An antibody Fv against ferrous iron transport protein A

The surface that this antibody covered on ferrous iron transport protein A, from Planctomycetota, was made up of a helical stretch, several strands and the loops around them, with hydrophobic side chains lying among charged ones.

Target sequence: MRFLRKVARMSSAISQTLPLELLATGEQGTVIEVDGDPNLVIRLEEIGLHSGVVVRMIQPGSPCILEINHQRYSFRFDESTQVFVDLTP

Starting antibody: VH: EVQLVESGGGLVQPGGSLRLSCAASGFTFSGYNMHWVRQAPGKGLEWVASINVGADVTYYADSVKGRFTISADTSKNTAYLQMNSLRAEDTAVYYCARELKDDERKDKDALDYWGQGTLVTVSS VL: DIQMTQSPSSLSASVGDRVTITCRASQDISSRLAWYQQKPGKAPKLLIYSASSLQSGVPSRFSGSRSGTDFTLTISSLQPEDFATYYCQQIDPVDGPITFGQGTKVEIK

Structure prediction before any mutation:
């Protein structure tokens, strides 16, 4: 789905909103929304991934490595969870 | 071809230490999640520890926290398991395994390559 | 932690039989389940990932399915090389603790 990543970035050029998993290495964004399976959302909130938090992509792919509040986490996305971020200049 | 070769097992007394190695070949080691999984004689599989190679993100089973340390050396394409304060219940064959990795968002959550294992025996 | 309850613990079957092994997760894990085969003295071998996807090189008589939190491995026509122990497995999507089922030993009847 590398094509989908390119299309998403082109479509969001004005809004600068992306699914979190589409951040490239070193990019960061502010979390807008965390939606999905309630058990997984609770687990994400426990590591500090909630609306308003800045997240950096350390290693994209699946699994990925995210940096949240100066800590690094391994995470595995699936279709049951969606996280959207705004790119910050 | 992908290969994982464990070494460093042996006989050790309770309270002793061993360092296991997992030499990897046939793939770019950095960026993979690598795992140690053990199997006591006649028993099932038990996860021990995990590392993301390169980012140095590590996780441990509760049964080994504080006693075992997982690490990796990307220049040698090798993962390690330092085992301290060994107990009789740590006796097992220790496998290293690679987690499937995909550029696309299709989490596979599986261990696609395993070494043949190295035996650790903790006995008086 | 997510618990994986595998059943039966052992079964006896003849060559040509249809064999079914079940694994139940203690909570919803979507399709994040893998199946492994292990023969005595050998490392585990991946058969199925993502609940139903067949790993490359695995015979098509192996299949996996999911119904809610119940996952099934099926061998449509058991062969002599299929007598082994089978394990299910999941990985927690956050920080990745791995949980295996207890195993199912498939023996010659």
């Amino acid at each position: 789905m590398r094509f989908l990543r390119k299309v998403a970035r082109m479509s969001s050029a004005i809004s600068q909103t992306l699914p979190l998993e589409l951040l490239a290495t070193g990019e960061q964004g502010t979390v807008i929304e965390v939606d999905g399976d309630p058990n997984l959302v609770i687990r994400l909130e426990e590591i500090g991934l909630h609306s308003g938090v800045v997240v950096r992509m350390i290693q994209p792919g699946s699994p990925c490595i995210l940096e949240i509040n100066h800590q690094r986490y391994s995470f595995r996305f699936d279709e049951s969870t969606q996280v959207f971020v705004d790119l910050t200049p | 071809e992908v290969q994982l070769v464990e070494s460093g097992g042996g006989l050790v007394q309770p309270g002793g230490s061993l360092r296991l190695s997992c030499a990897a070949s046939g793939f770019t080691f950095s960026g993979y999640n690598m795992h140690w999984v053990r199997q006591a004689p006649g028993k099932g599989l038990e996860w021990v520890a995990s590392i993301n190679v390169g980012a140095d993100v590590t996780y441990y089973a509760d049964s080994v926290k504080g006693r075992f340390t997982i690490s990796a050396d990307t220049s040698k394409n090798t993962a390690y398991l330092q085992m301290n304060s060994l107990r009789a219940e740590d006796t097992a064959v220790y496998y290293c395994a690679r987690e499937l990795k995909d550029d696309e968002r299709k989490d596979k959550d599986a261990l696609d390559y395993w070494g043949q294992g190295t035996l650790v025996t903790v006995s008086s | 932690d997510i618990q994986m309850t595998q059943s039966p613990s052992s079964l006896s079957a003849s060559v040509g039989d249809r064999v079914t092994i079940t694994c139940r997760a203690s909570q919803d894990i979507s399709s994040r389940l893998a199946w492994y085969q292990q023969k005595p003295g050998k490392a585990p071998k991946l058969l199925i990932y993502s609940a139903s996807s067949l790993q490359s090189g695995v015979p098509s008589r192996f299949s996996g399915s999911r119904s809610g939190t119940d996952f099934t491995l099926t061998i449509s026509s058991l062969q002599p090389e299929d007598f082994a122990t089978y394990y299910c497995q999941q990985i927690d999507p956050v920080d990745g603790p791995i949980t295996f089922g207890q195993g199912t030993k498939v023996e010659i009847k």

Residues marked HC or LC belong to the antibody's heavy or light chain, numbered sequentially along each, and all unmarked residues belong to the target. Nothing was measured: every complex was a predicted structure, and effects on binding were inferred from how its interface scored. Each trial altered the template, meaning the best design up to that point, and was compared with it.

Trial 1 combined HC R105V with LC I91T/D95I and scored far below the template. HC R105 had formed a salt bridge with E21 and lain against F77, LC I91 had rested on R76, and LC D95 had shared a backbone hydrogen bond with S74. The variant could not be placed reliably on the target, and no single change could be blamed.

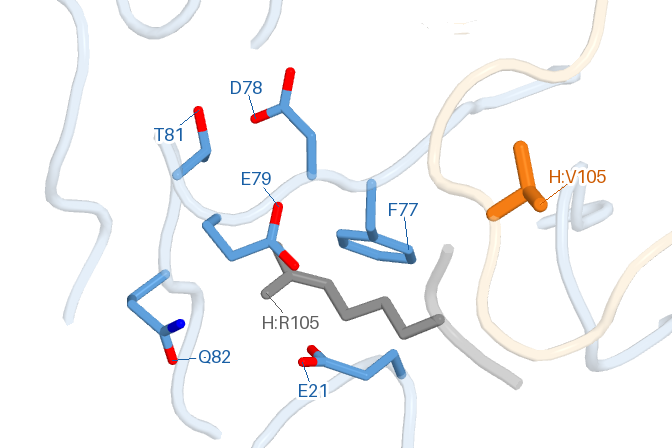
HC R105V near E21 and F77, overlaid on the earlier pose, with the old side chain gray, the new one orange and target residues blue. Throughout, dashed lines are the polar contacts of just the one model drawn; some don't hold up in repeat predictions, and the text doesn't count them.

In trial 2, LC G96D scored below the template. This CDR-L3 glycine had only grazed R76. An aspartate might have been expected to pair with that arginine, but no dependable pose emerged, perhaps because the loop needed glycine's small size or backbone freedom.

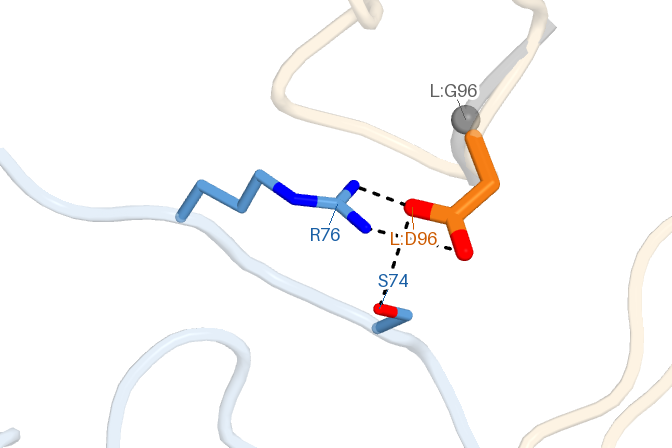
LC G96D with S74 and R76.

HC Y59Q, in trial 3, scored level with the template. The CDR-H2 tyrosine had leaned on S74 and hydrogen-bonded to its backbone, whereas glutamine made no lasting contact. New contacts from LC D95 to Y73 and the S74 backbone may have compensated. The tyrosine was kept.

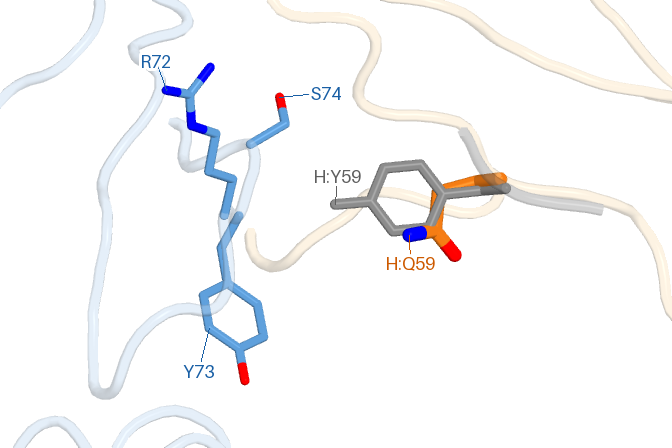
HC Y59Q beside R72, Y73 and S74.

Trial 4, LC P93S, fell below the template. The proline had packed against L40 and R76 while forming a backbone hydrogen bond with R76. With serine the pose became uncertain; a small polar side chain probably offered too little surface to the leucine.

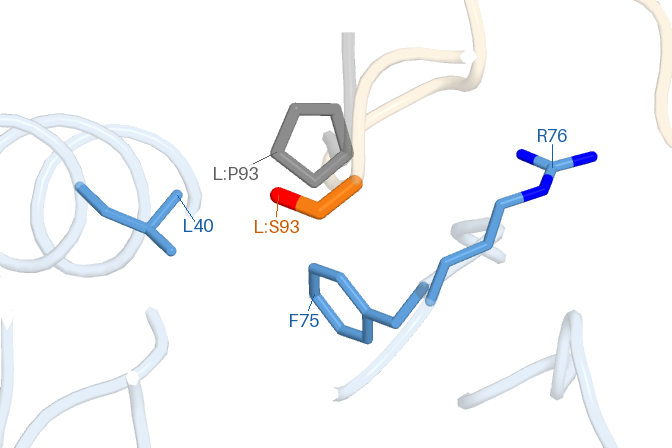
LC P93S with L40, F75 and R76.

At the same position, LC P93R scored on a par with the template in trial 5. Arginine preserved the packing and the backbone bond, so the proline ring was evidently dispensable. It also added a salt bridge to D78 and a hydrogen bond to S80, but HC contacts with P63, E21 and R76 were lost, possibly cancelling the gain. Proline stayed.

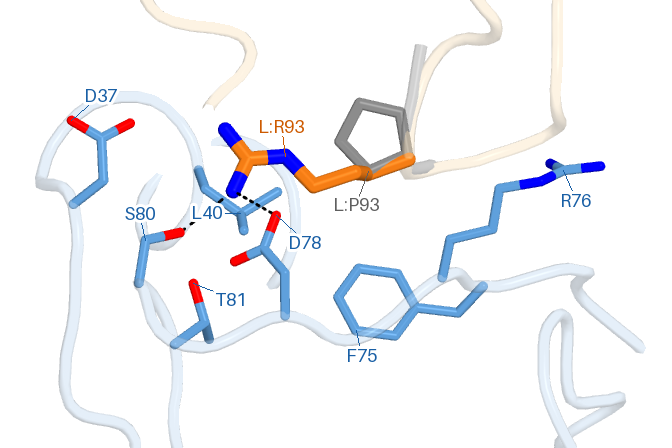
LC P93R among L40, R76, D78 and S80.

Trial 6 introduced HC D107E, which scored about the same as the template and was not retained. The CDR-H3 aspartate had hydrogen-bonded to S62 and the backbone of F77 and D78, and packed against R76 and F77. Glutamate gave these up and brought its negative charge close to D78. The contacts did not explain why this cost so little.

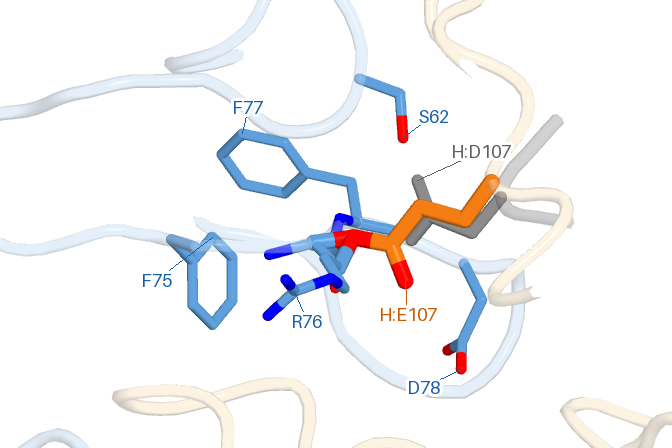
HC D107E near S62, R76, F77 and D78.

In trial 7, LC V94I scored far above the template and replaced it. Valine had touched R43, I47 and F75, with a backbone hydrogen bond to R43. Isoleucine lost that bond and the I47 contact but reached L40 and L44 while still touching R43 and F75. One extra carbon apparently filled the hydrophobic patch beside the helix better. Elsewhere, LC D95 gained contacts with Y73 and S74, and HC contacts with Q59, R72 and P63 dropped away.

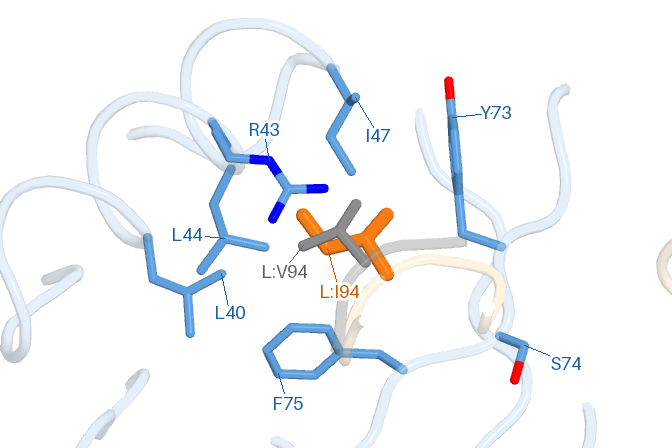
LC V94I among L40, R43, L44, I47 and F75.

LC D92Y came in below the new template in trial 8. The aspartate's salt bridge with R43 was exchanged for packing on L40 and a backbone hydrogen bond to R76, and HC D107 ended up near the like charge of D78. Pairing with R43 seemed to be worth more here than added aromatic surface.

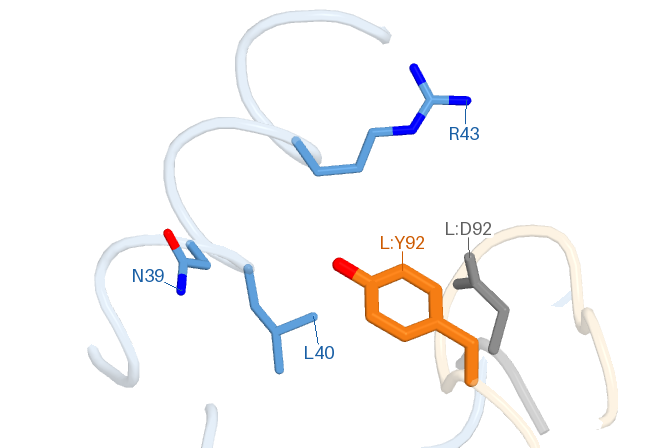
LC D92Y next to N39, L40 and R43.

Trial 9 joined HC V53P/D107P to LC S30R and scored above the template, so all three were carried forward. HC D107 had by then only brushed S62, P63 and R76; proline settled against F77 and D78 and removed a negative charge from an acidic neighbourhood. LC R30 packed against and hydrogen-bonded to S80, which serine had scarcely reached. HC position 53 made no stable contact in either form. The HC also gained hydrogen bonds to Q59 and S74, while HC D109 lost its salt bridge with R76. The credit could not be divided among the changes.

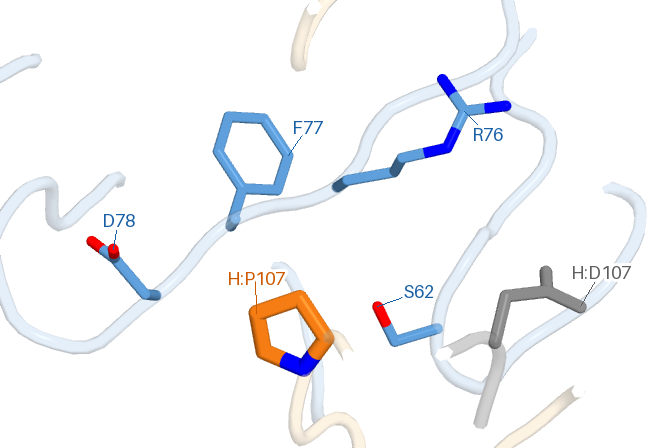
HC D107P with S62, R76, F77 and D78, the old binder overlaid on the new pose.

In trial 10, HC N33D with LC R30P/P93V matched the template and was set aside. HC D33 traded a hydrogen bond to S74 for a salt bridge with R76 and contact with P63, while LC P30 let go of S80. LC V93 kept the proline's contacts and added F77, consistent with a need for nonpolar surface there. CDR-H2 lost packing on I65, and the gains and losses appeared to balance.

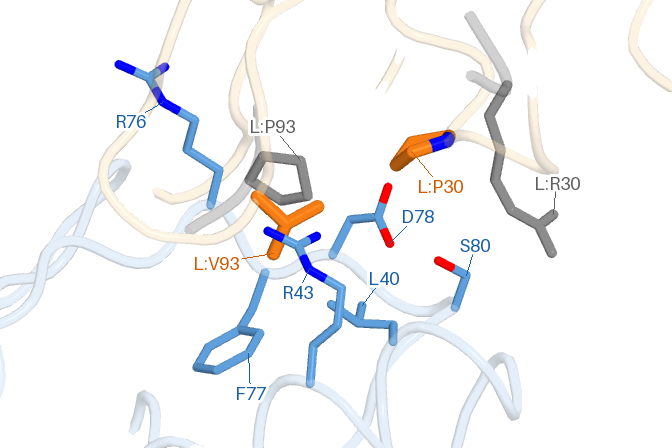
LC P93V and LC R30P with L40, R76, F77, D78 and S80.

Trial 11, HC E99Y, scored far below the template. The CDR-H3 glutamate had touched P63 and formed a salt bridge with R76; tyrosine merely lay against the arginine. HC hydrogen bonds to Q59 and S74 also disappeared. HC D109 regained its bridge to R76 without rescuing the design, suggesting that the placement of the acid mattered as well as its charge.

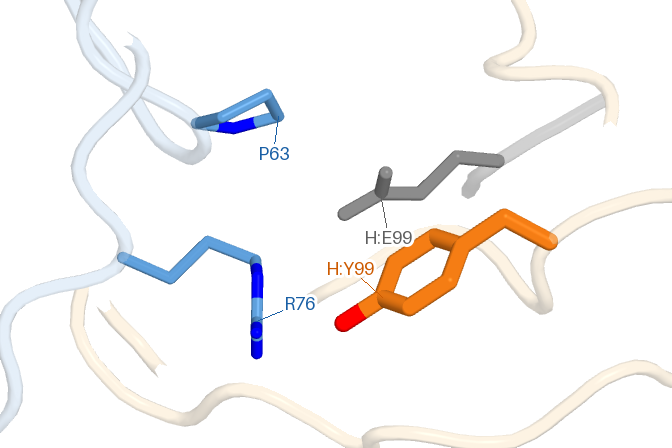
HC E99Y with P63 and R76.

With LC P97R, trial 12 rose above the template and became the next one. Neither residue made steady contact with the target, so the effect was probably indirect, perhaps a rearrangement of CDR-L3 once the proline was gone. LC D95 left Y73 and S74 to form a salt bridge with R43, and LC D92 lost a backbone bond to R76. LC R32 gained a hydrogen bond to S80, and HC V57 reached Y73.

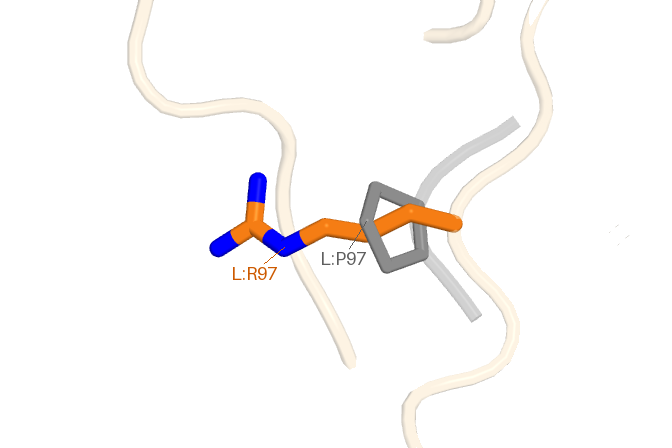
LC P97R, with no target residue near enough to be drawn.

HC R105Y scored even with the template in trial 13 and was not adopted. The arginine now lay along E21, L22 and G61, hydrogen-bonding to the L22 backbone. Tyrosine lost that bond but covered the same residues, plus R5 and P60. A large side chain could apparently serve here without a positive charge.

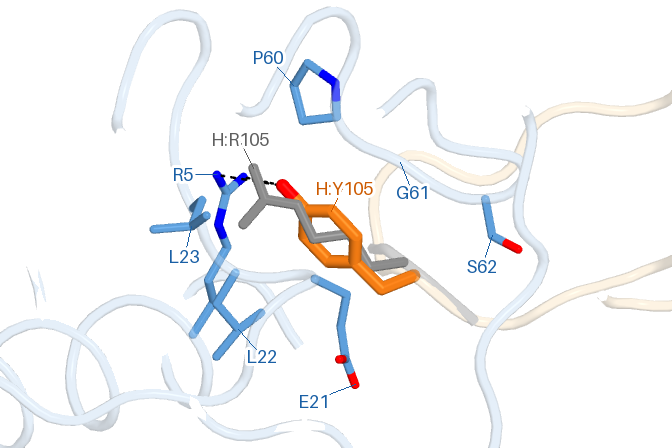
HC R105Y against R5, E21, L22, P60 and G61.

Trial 14 brought together HC G31F/Y59K and LC D92M, and scored below the template. HC F31 hardly met Q59, like the glycine before it, and HC K59 lost the tyrosine's hold on S74. LC M92 could not keep the salt bridge with R43, and LC contacts with S80 and L40 also lapsed. The missing bridge echoed trial 8, although the HC changes may have contributed.

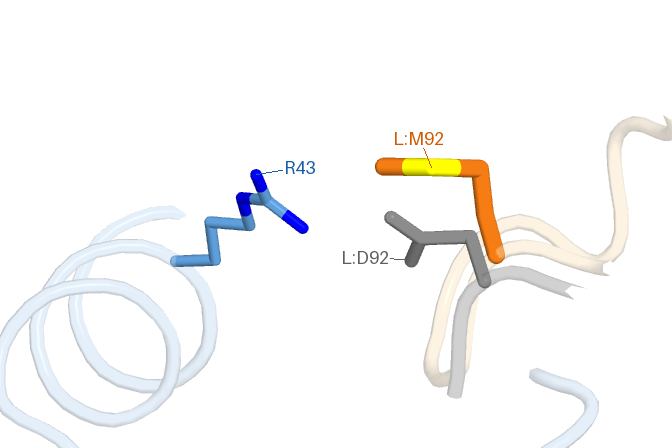
LC D92M beside R43.

In trial 15, HC R105G dropped far below the template. Glycine kept none of the arginine's contacts with E21, L22 and G61, and HC hydrogen bonds to Q59 and S74 were lost too. Given that tyrosine had been tolerated, the likely cause was the loss of a side chain big enough to span these residues.

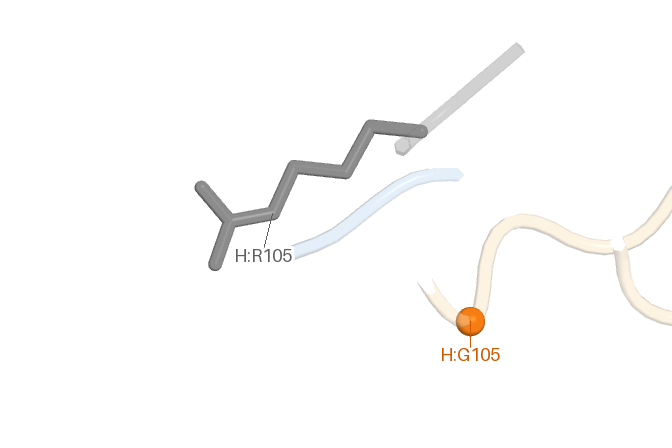
HC R105G, the old binder overlaid on the new pose, with no target residue near enough to be drawn.

LC I91L/P93K/I94N, in trial 16, scored far below the template. The original residues had together covered R76, L40, R43 and L44, and the variant found no convincing pose. A polar asparagine facing the two leucines was a plausible cause, but it was not tested alone.

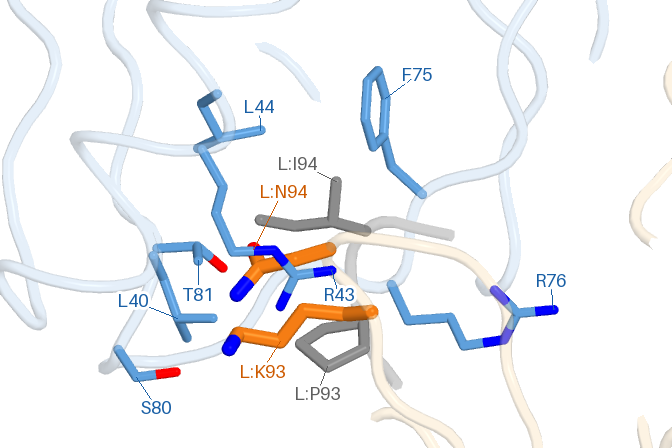
LC I94N and LC P93K near L40, R43, L44 and R76, overlaid on the earlier pose.

Trial 17 paired HC G54S with LC I94H/G96P and also landed far below the template. The glycines had only skimmed Q59 and R76, respectively, while LC I94 had packed against the helix. Again the binding pose was unresolved. Histidine may have suited the leucines poorly, or losing either glycine may have strained its loop.

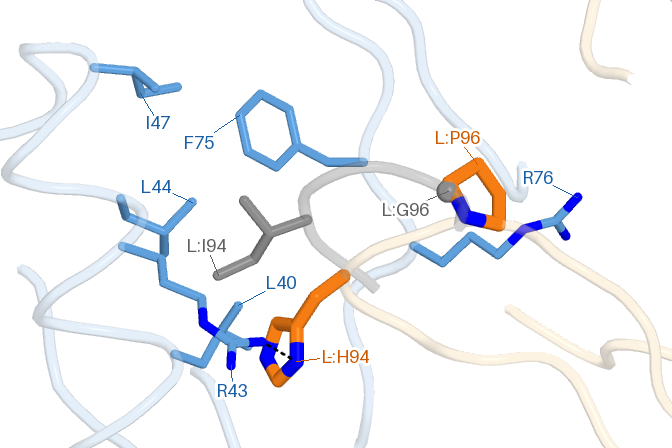
LC I94H and LC G96P near L40, R43, L44 and R76.

The best design overall was that of trial 12, carrying HC V53P/D107P and LC S30R/V94I/P97R. It scored far above the starting antibody, with a confidently predicted interface.

Final antibody: VH: EVQLVESGGGLVQPGGSLRLSCAASGFTFSGYNMHWVRQAPGKGLEWVASINPGADVTYYADSVKGRFTISADTSKNTAYLQMNSLRAEDTAVYYCARELKDDERKPKDALDYWGQGTLVTVSS VL: DIQMTQSPSSLSASVGDRVTITCRASQDIRSRLAWYQQKPGKAPKLLIYSASSLQSGVPSRFSGSRSGTDFTLTISSLQPEDFATYYCQQIDPIDGRITFGQGTKVEIK

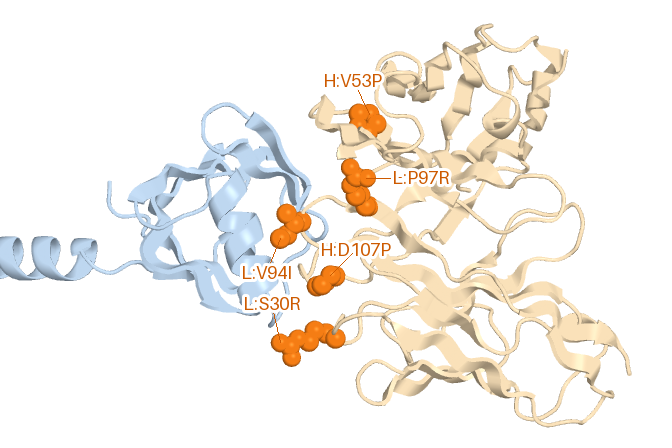
The final complex, target pale blue and antibody pale orange, with side chains that differ from the start as orange spheres.

The predictions favored a branched hydrophobic residue at LC 94, with isoleucine fitting against L40, R43 and L44, supported by nonpolar surface at LC 93 from proline, valine or the stem of arginine. They favored acids opposite the target's arginines, HC E99 for R76 and LC D92 for R43, the latter joined by LC D95. HC 105 needed a large side chain, arginine or tyrosine, across E21, L22 and G61. Arginine at LC 97 helped without steady contact, whereas HC P107 and LC R30, along the loop from F77 to S80, were favored only as part of a group. The changes to avoid, by the same predictions, were removing the acid at HC 99 or LC 92, stripping the side chain from HC 105, placing serine at LC 93 or aspartate at LC 96 and, less certainly, making LC 94 polar.